Editing an antibody Fv against cold shock protein CspA

The starting design is an antibody Fv that sits against the strands and adjoining loops of cold shock protein CspA from Alphaproteobacteria. All structures and binding effects described here are computed, and none is measured.

Target sequence: MATGTVKWFNRAKGYGFIEPEDGSKDAFVHISAVQNAGMETLDEGQKIQYDLVEGANGKSSAENIVDQGSGGDAPVAAPTEAPADDAGDGDDAVDAEEE

Starting design: VH: QVQLVQSGAEVKKPGSSVKVSCKASGYTGEYFEVHWVRQAPGQGLEWIGYILTPMDLIEYNQKFKDKATITADESTNTAYMELSSLRSEDTAVYYCARGTGLIEYWGQGTLVTVSS VL: DIQMTQSPSTLSASVGDRVTITCSASSSINGNHWYQQKPGKAPKLLIYTKLPSHSGVPARFSGSGSGTEFTLTISSLQPDDFATYYCHQDDYFPGTFGQGTKVEVK

Predicted complex (target, then binder):
């Protein structure tokens, strides 16, 4: 089981990426894995545990997701327990700043 | 700097098919994600679908699932969209676009004209 | 599908005007994006969620709103701003665009 931080996730596309804590390459996560964990989406910066599982095509994806968010280790599937809202904005565009 | 270059304009007869290409240059990422969006003359934008390699993930807007076939060649960073059974209402500019998380970089568009 | 409805469809304005475009979602979403398109050109991403998509976006462009109602504001219209603007949601599959708002010379 690995630990990482959600880099971005887009529920309209149905996938996103996790930045592993150990510095290895980003892990792909499909929305089905998120839904199987009782969540509707992942938020940028959300900390999670997961397994890298190799699929039939030889590509690995994150499965068996456990939310490690600021609400502690007692996951409630309801979004109201998350420290951030459920906005599906997982984009890495970091140059959008207001003056 | 990513640039998306699409194949040239096409004039087609009803009932035929067309394959539009979209080559990414300056791209160095491990994952190649391409969206297709159409714009009929004087109309707004409609999302058709996307492909993500190497995950073999392809998703279509249900409106286009029987019209469009999206493929890619990850070795050349080129995506393709084939439109089948062309009708006059398929006349549009077709854009390819790329983004990480959202549609961010757009090709120049390919005008497909279907007329008898 | 989430329908995105823009208002107005066409807006006539002069340089220096404050321009406001609204976008209404058929059900609640967590944010929207705004694209700018000039004739014969591909759309450009202008506002991602509520923020400029990159540092080159002029400060006169701003996005606001939540739930079902979103607004693009141009605080002082410039000649380069005459274009068509599209709102977009990618919170729910499939991603959908508004029908567009053409901002044209008065």
């Amino acid at each position: 089981m690995a630990t990482g931080t959600v880099k971005w996730f887009n529920r309209a596309k149905g996938y996103g990426f996790i930045e592993p804590e150990d510095g290895s390459k980003d892990a792909f996560v499909h929305i089905s894995a998120v839904q199987n964990a009782g969540m509707e989406t992942l938020d940028e910066g959300q900390k999670i545990q997961y397994d890298l599982v190799e699929g039939a095509n030889g590509k690995s994806s994150a499965e068996n997701i456990v939310d490690q968010g600021s609400g502690g280790d007692a996951p409630v599937a309801a979004p109201t327990e998350a420290p951030a809202d459920d906005a599906g904005d997982g984009d890495d565009a970091v140059d959008a700043e207001e003056e | 700097q990513v640039q998306l270059v699409q194949s040239g304009a096409e004039v087609k007869k009803p009932g035929s098919s067309v394959k539009v290409s979209c080559k990414a240059s300056g791209y160095t990422g491990e994952y190649f994600e391409v969206h297709w969006v159409r714009q009929a003359p004087g109309q707004g934008l409609e999302w058709i679908g996307y492909i993500l390699t190497p995950m073999d993930l392809i998703e279509y807007n249900q409106k286009f699932k029987d019209k469009a076939t999206i493929t890619a060649d990850e070795s050349t960073n080129t995506a393709y969209m084939e439109l089948s059974s062309l009708r006059s209402e398929d006349t549009a500019v077709y854009y390819c676009a790329r983004g990480t998380g959202l549609i961010e970089y757009w090709g120049q568009g390919t005008l497909v004209t279907v007329s008898s | 599908d989430i329908q995105m409805t823009q208002s107005p469809s066409t807006l006539s304005a002069s340089v220096g005007d404050r321009v406001t475009i609204t976008c209404s979602a058929s059900s609640s979403i967590n944010g929207n994006h705004w694209y700018q398109q000039k004739p014969g050109k591909a759309p450009k991403l202008l506002i991602y969620t509520k923020l400029p998509s990159h540092s080159g976006v002029p400060a006169r462009f701003s996005g606001s709103g939540s739930g079902t109602e979103f607004t693009l504001t141009i605080s002082s219209l410039q000649p380069d701003d005459f274009a068509t603007y599209y709102c977009h949601q990618d919170d729910y599959f499939p991603g959908t665009f508004g029908q567009g708002t053409k901002v044209e010379v008065k």

Binder residues carry H: for the heavy chain or L: for the light, numbered sequentially along each chain. Residues without a prefix belong to the target. Each mutant is made from and compared with the parent sequence, the best design so far.

The heavy chain covers an aromatic patch. H:Y31 in CDR-H1 rests on F17 and H:T100 in CDR-H3 on W8, while H:Y50, H:L52, H:M55 and H:L57 in CDR-H2 lie over Y15 and F28. Around this patch, H:E30 forms a salt bridge with K25, H:E33 with K13, and L:D91 in CDR-L3 with R11.

Once H:M55→Y, H:T100→D and L:G95→E are introduced, the Fv becomes a tighter predicted binder. The tyrosine keeps the methionine's contacts with F28 and K59 and also reaches F17, as suits a broad ring on an aromatic surface. H:D100 replaces simple packing on W8 with a hydrogen bond, and forms a salt bridge with K7. L:E95 only grazes K13. In the shifted pose, H:Y31 gains a hydrogen bond to K7. The heavy-chain edits are the likelier contributors, and all three pass into the parent sequence.

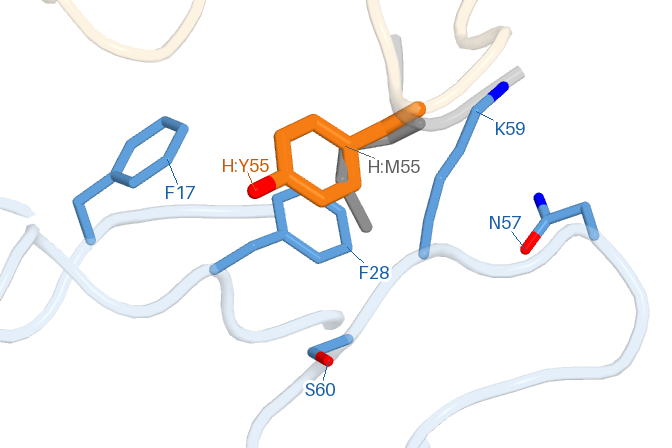
H:M55→Y near F17, F28 and K59, with the old side chain in gray, the new one in orange and target residues in blue. Dashes in these pictures mark polar contacts in a single prediction; the text follows the consensus of the predictions, so the two can differ.

Given H:L52→E and H:Y55→H, the expected binding is diminished. In the parent sequence, these CDR-H2 residues together cover Y15, F17 and F28. The mutant has no reliable pose, so its contacts are unknown. Burying a carboxylate among aromatic rings is generally costly, and histidine offers less nonpolar surface than tyrosine, so either edit could be responsible.

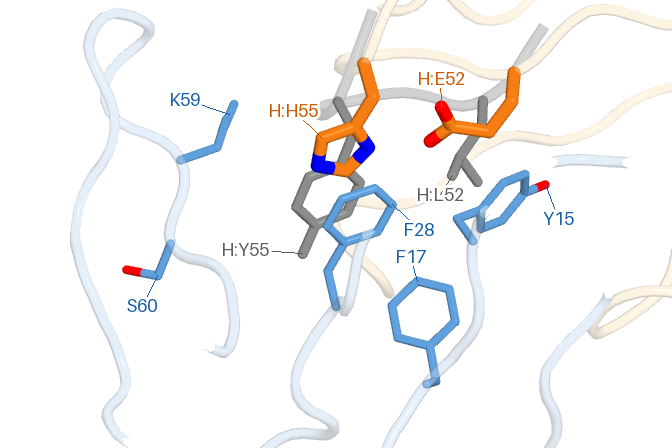
H:Y55→H and H:L52→E beside Y15, F17 and F28.

For H:E30→A with H:Y31→K, predicted binding deteriorates relative to the parent sequence. The alanine no longer reaches K25, although it removes a negative charge close to D26. The lysine still lies on F17 but lacks the tyrosine's hydrogen bond to K7. A flexible, positive side chain is probably a poor substitute for a ring this near a target lysine.

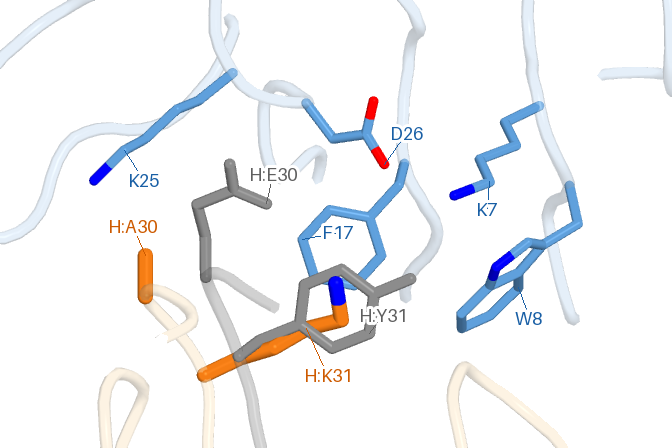
H:Y31→K and H:E30→A with K7, F17, K25 and D26.

With H:Y31→P, H:Y50→R and H:P54→W in place, the Fv is predicted to be a weaker binder. Previously H:Y31 engaged K7 and F17, H:Y50 lay on Y15, and H:P54 met K59 through both packing and a backbone hydrogen bond. No dependable pose emerges for the mutant. Adding one proline and removing another may reshape both loops, but the cause cannot be assigned.

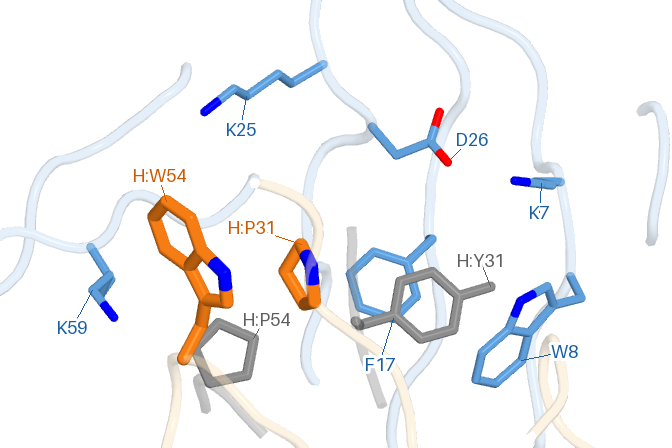
H:Y31→P and H:P54→W with K7, F17 and K59.

The edits L:L51→R and L:Y92→A are expected to improve binding. In CDR-L2, the leucine had no lasting contact, and the arginine just brushes E44. In CDR-L3, the alanine grazes A12 much as the tyrosine did. Attraction to the acidic E44 may help, but such faint contacts do not explain the gain. Both edits join the parent sequence.

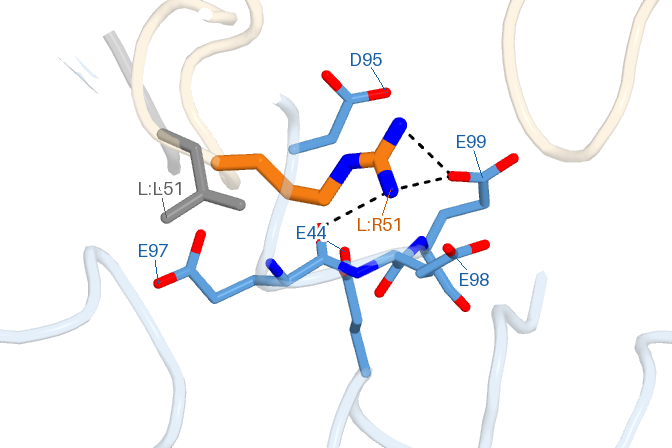
L:L51→R with E44 and the target's D95, E97, E98 and E99, the old binder being laid onto the new pose.

Against this new parent sequence, H:E30→A with H:Y31→D lowers predicted binding. The alanine again loses K25. The aspartate touches F17 but gives up the hydrogen bond to K7 and the packing on D26. Although its charge might seem a good match for K7, no salt bridge forms, perhaps because the side chain is too short.

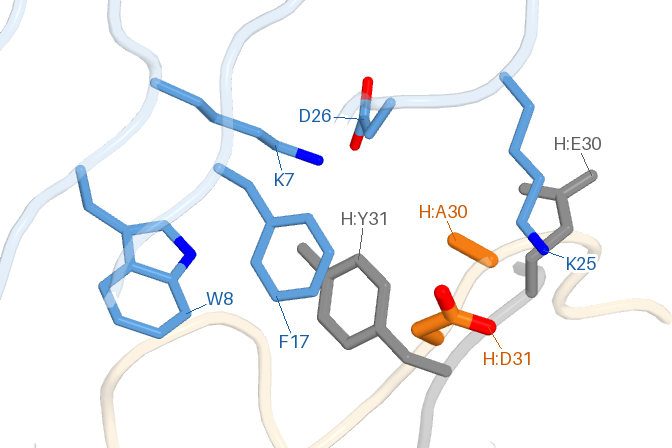
H:Y31→D and H:E30→A near K7, F17, K25 and D26.

Once H:Y31→D and H:G101→R are introduced, the modelled Fv binds more weakly. Where the CDR-H3 glycine hardly met W8, the arginine lies against it and forms a salt bridge with E44. However, H:D31 loses K7 and D26 and scarcely reaches F17, while H:E30 leaves K25. The new contacts apparently do not make up for a loosened CDR-H1.

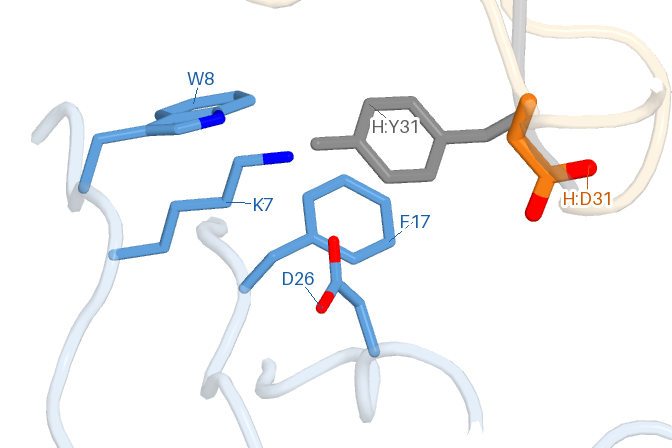
H:Y31→D among K7, W8, F17 and D26.

Given H:Y31→F and L:S55→R, the model expects reduced binding. The phenylalanine stays on F17 and reaches F28, but it leaves D26 and has no hydroxyl to offer K7. Light-chain position 55 makes no lasting contact as either serine or arginine. This suggests that the tyrosine's hydroxyl matters as well as its ring, although an indirect effect of the arginine remains possible.

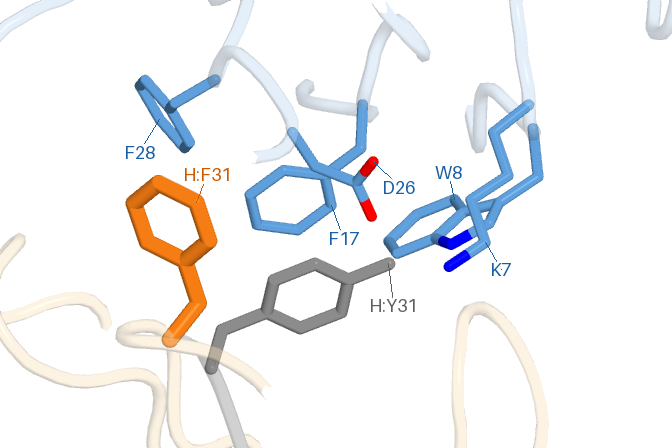
H:Y31→F with K7, F17, D26 and F28.

For H:G101→Y with H:E104→H, both in CDR-H3, computed binding falls below that of the parent sequence. The tyrosine rests on W8, which the glycine only skimmed, and position 104 stays clear of the target. As the pose moves, H:Y55 gains a hydrogen bond to the S60 backbone, but H:Y31 loses its bond to K7 and H:L52 leaves F17. Extra bulk at position 101 may displace useful contacts elsewhere.

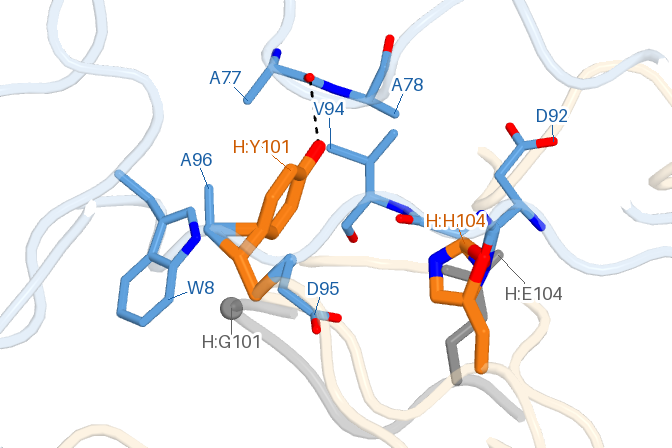
H:G101→Y and H:E104→H with W8 and the target's A77, A78 and D92 to A96, the old binder being superposed on the new pose.

Introducing H:Y31→D, L:P52→R and L:H54→Q gives a weaker predicted binder. The arginine forms a salt bridge with E44 from a CDR-L2 position that had no stable contact, while position 54 remains uninvolved. H:D31 keeps F17 but loses K7 and D26, and H:E30 slips off K25. The loss of the tyrosine may be masking a useful charge pair.

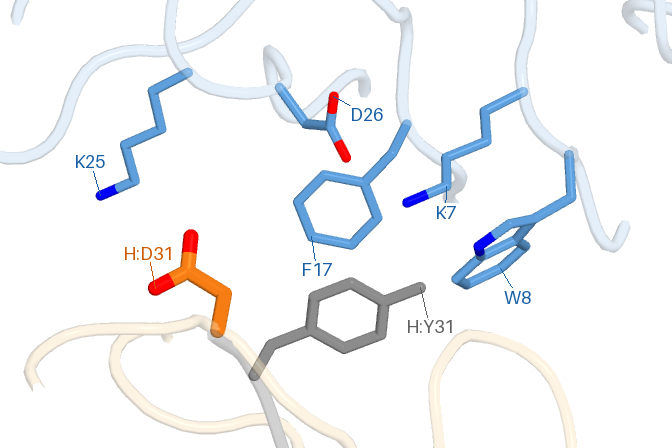
H:Y31→D beside K7, F17, K25 and D26.

With H:L57→G and H:D100→K, expected binding is greatly diminished. The glycine abandons the leucine's packing on Y15 and F28. The lysine finds F17 and D26 and makes a backbone hydrogen bond with W8, but it cannot pair with K7 as the aspartate did. H:Y31 loses K7 too, and H:Y50 and H:L52 lose aromatic contacts. Removing nonpolar cover and reversing a matched charge could each be costly.

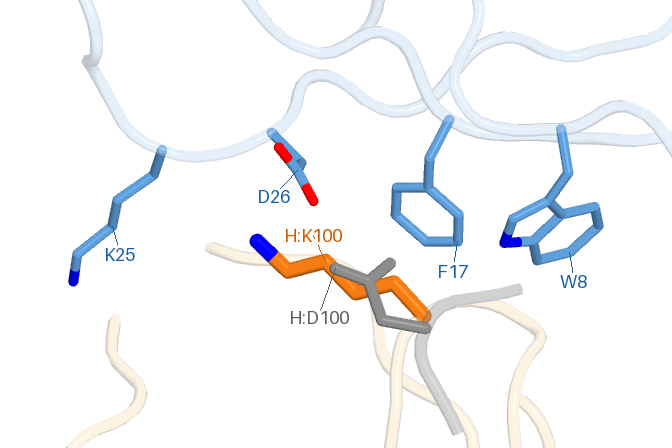
H:D100→K with W8, F17, K25 and D26, the old binder being laid onto the new pose.

For H:L57→I with L:P52→K, predicted binding improves. The isoleucine covers Y15 and F28 just as the leucine did, and the lysine adds a salt bridge with E44. Arginine made the same pairing earlier, but this time H:Y31 is intact. The salt bridge is the plausible source of the gain, though isoleucine may also fit better. The parent sequence takes both edits.

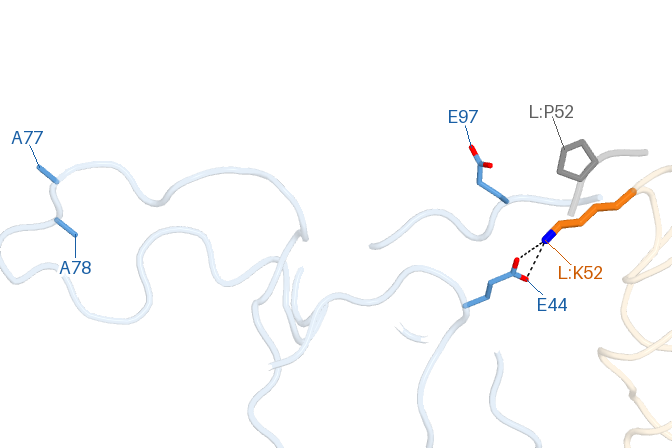
L:P52→K with E44, A77, A78 and E97.

Once H:Y50→F and H:L52→V are introduced, the Fv becomes a much weaker predicted binder. The phenylalanine keeps K13 but loses both packing and a hydrogen bond with Y15. The shorter valine holds Y15 but no longer reaches F17, and H:Y55 also comes off F17. New polar contacts, including a salt bridge from L:D90 to K13, do not appear to compensate for uncovering the aromatic patch.

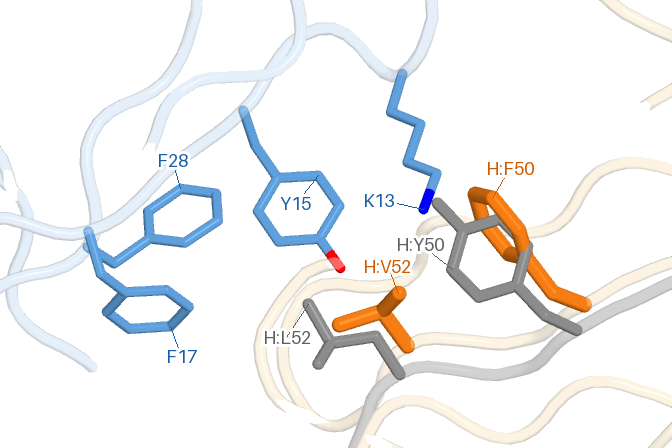
H:Y50→F and H:L52→V with K13, Y15, F17 and F28.

Given H:Y31→K, H:I57→F and H:G101→W, the model expects far poorer binding. The edits remove the tyrosine that engages K7, F17 and D26, enlarge the residue over Y15 and F28, and put a bulky ring where glycine skirted W8 and K13. Crowding is a reasonable guess, but there is no trustworthy pose to check it against.

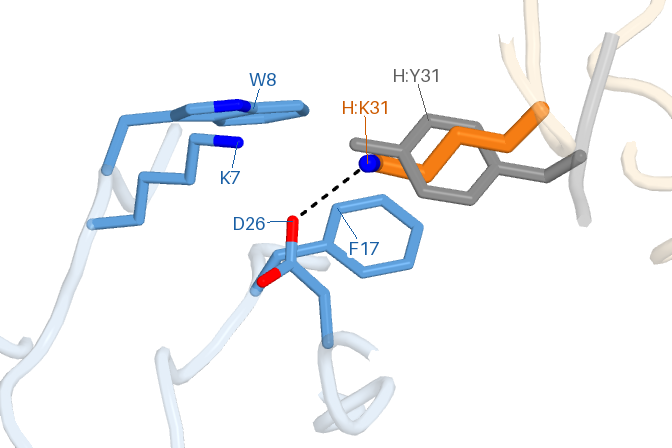
H:Y31→K near K7, W8, F17 and D26.

For H:Y55→M with L:F93→D, predicted binding declines. The restored methionine touches F28 and K59 but not F17, reversing the contact gained in the first mutant. In CDR-L3, the phenylalanine lay against A12 and K13, whereas the aspartate only grazes A12 and forms no salt bridge. Both edits reduce nonpolar contact, which may account for the result.

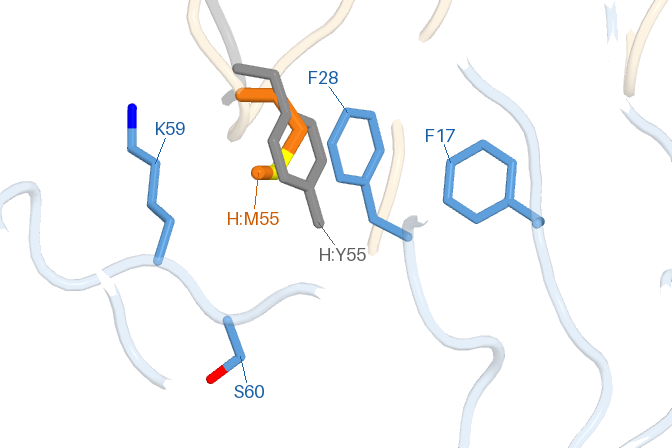
H:Y55→M with F17, F28, K59 and S60.

The pair H:Y50→T and L:F93→L makes the Fv a tighter predicted binder. The threonine keeps K13 and gives up Y15, while the leucine keeps A12 and gives up K13. In the adjusted pose, H:E33 packs against W8 and hydrogen-bonds to Y15, and H:L52 extends to F28, although H:D100 loses its bond to W8. The smaller side chains may let their neighbours settle more closely. Both edits enter the parent sequence, showing that the hydrogen bond from H:Y50 to Y15 is dispensable in this setting.

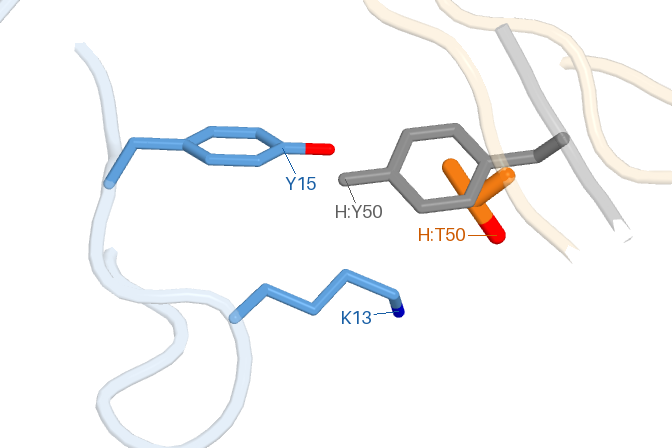
H:Y50→T beside K13 and Y15.

With H:Y31→D and L:L93→F, expected binding drops sharply. In the current parent sequence, H:Y31 hydrogen-bonds to W8. The aspartate loses that bond, stays on F17 and forms a salt bridge with K25, which H:E30 no longer touches. The phenylalanine regains K13, while H:T50 loses it. Even with a further salt bridge from H:E74 to K59, the mutant fares badly, and the contacts do not fully explain the size of the drop.

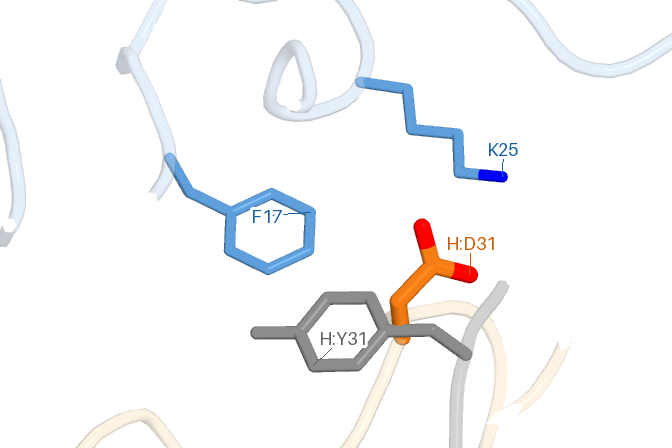
H:Y31→D with F17 and K25, the old binder being superposed on the new pose.

For H:E30→W with L:E95→T, predicted binding remains about the same. The tryptophan keeps K25, adds packing on F17 and D26, and hydrogen-bonds to the D26 backbone, where the glutamate had brought like charges together. The threonine, however, gives up the salt bridge that L:E95 now makes with K13. A gain and a loss may cancel, or both may be minor. The parent sequence is unchanged.

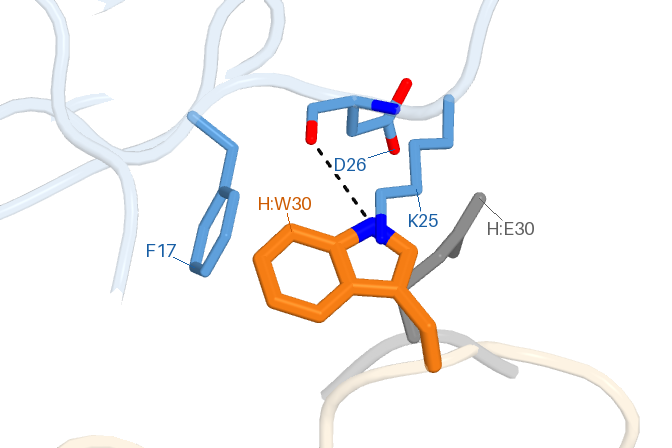
H:E30→W with F17, K25 and D26.

The best design overall is therefore the mutant that introduced H:Y50→T and L:F93→L. It also carries H:M55→Y, H:L57→I, H:T100→D, L:L51→R, L:P52→K, L:Y92→A and L:G95→E. Its interface is modelled with confidence, and it is predicted to bind far better than the starting design.

Final design: VH: QVQLVQSGAEVKKPGSSVKVSCKASGYTGEYFEVHWVRQAPGQGLEWIGTILTPYDIIEYNQKFKDKATITADESTNTAYMELSSLRSEDTAVYYCARGDGLIEYWGQGTLVTVSS VL: DIQMTQSPSTLSASVGDRVTITCSASSSINGNHWYQQKPGKAPKLLIYTKRKSHSGVPARFSGSGSGTEFTLTISSLQPDDFATYYCHQDDALPETFGQGTKVEVK

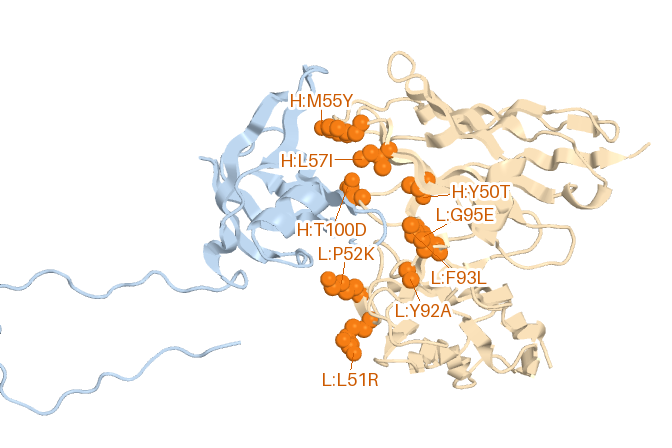
The whole final complex, with the target in pale blue, the binder in pale orange and side chains that differ from the start as orange spheres.

Because every mutant combines edits, preferences at single positions are inferences. The predictions chiefly favor close cover of the target's W8, Y15, F17 and F28. That means tyrosine at H:31, supplying both a ring and a hydrogen bond, leucine at H:52, tyrosine at H:55 and an aliphatic residue such as isoleucine at H:57. Threonine at H:50 together with leucine at L:93 suits the edge by A12 and K13, with H:E33 bonding to Y15.

Around that core, the predictions favor complementary charges: H:D100 for K7, L:D91 for R11, L:K52 for E44 and, less certainly, L:E95 for K13. They disfavor replacing H:Y31, shortening or charging H:L52, placing glycine or phenylalanine at H:57, reversing the charge at H:100 and putting large side chains at H:101. In these models, an added salt bridge does not rescue a design that disturbs its hold on the aromatic patch.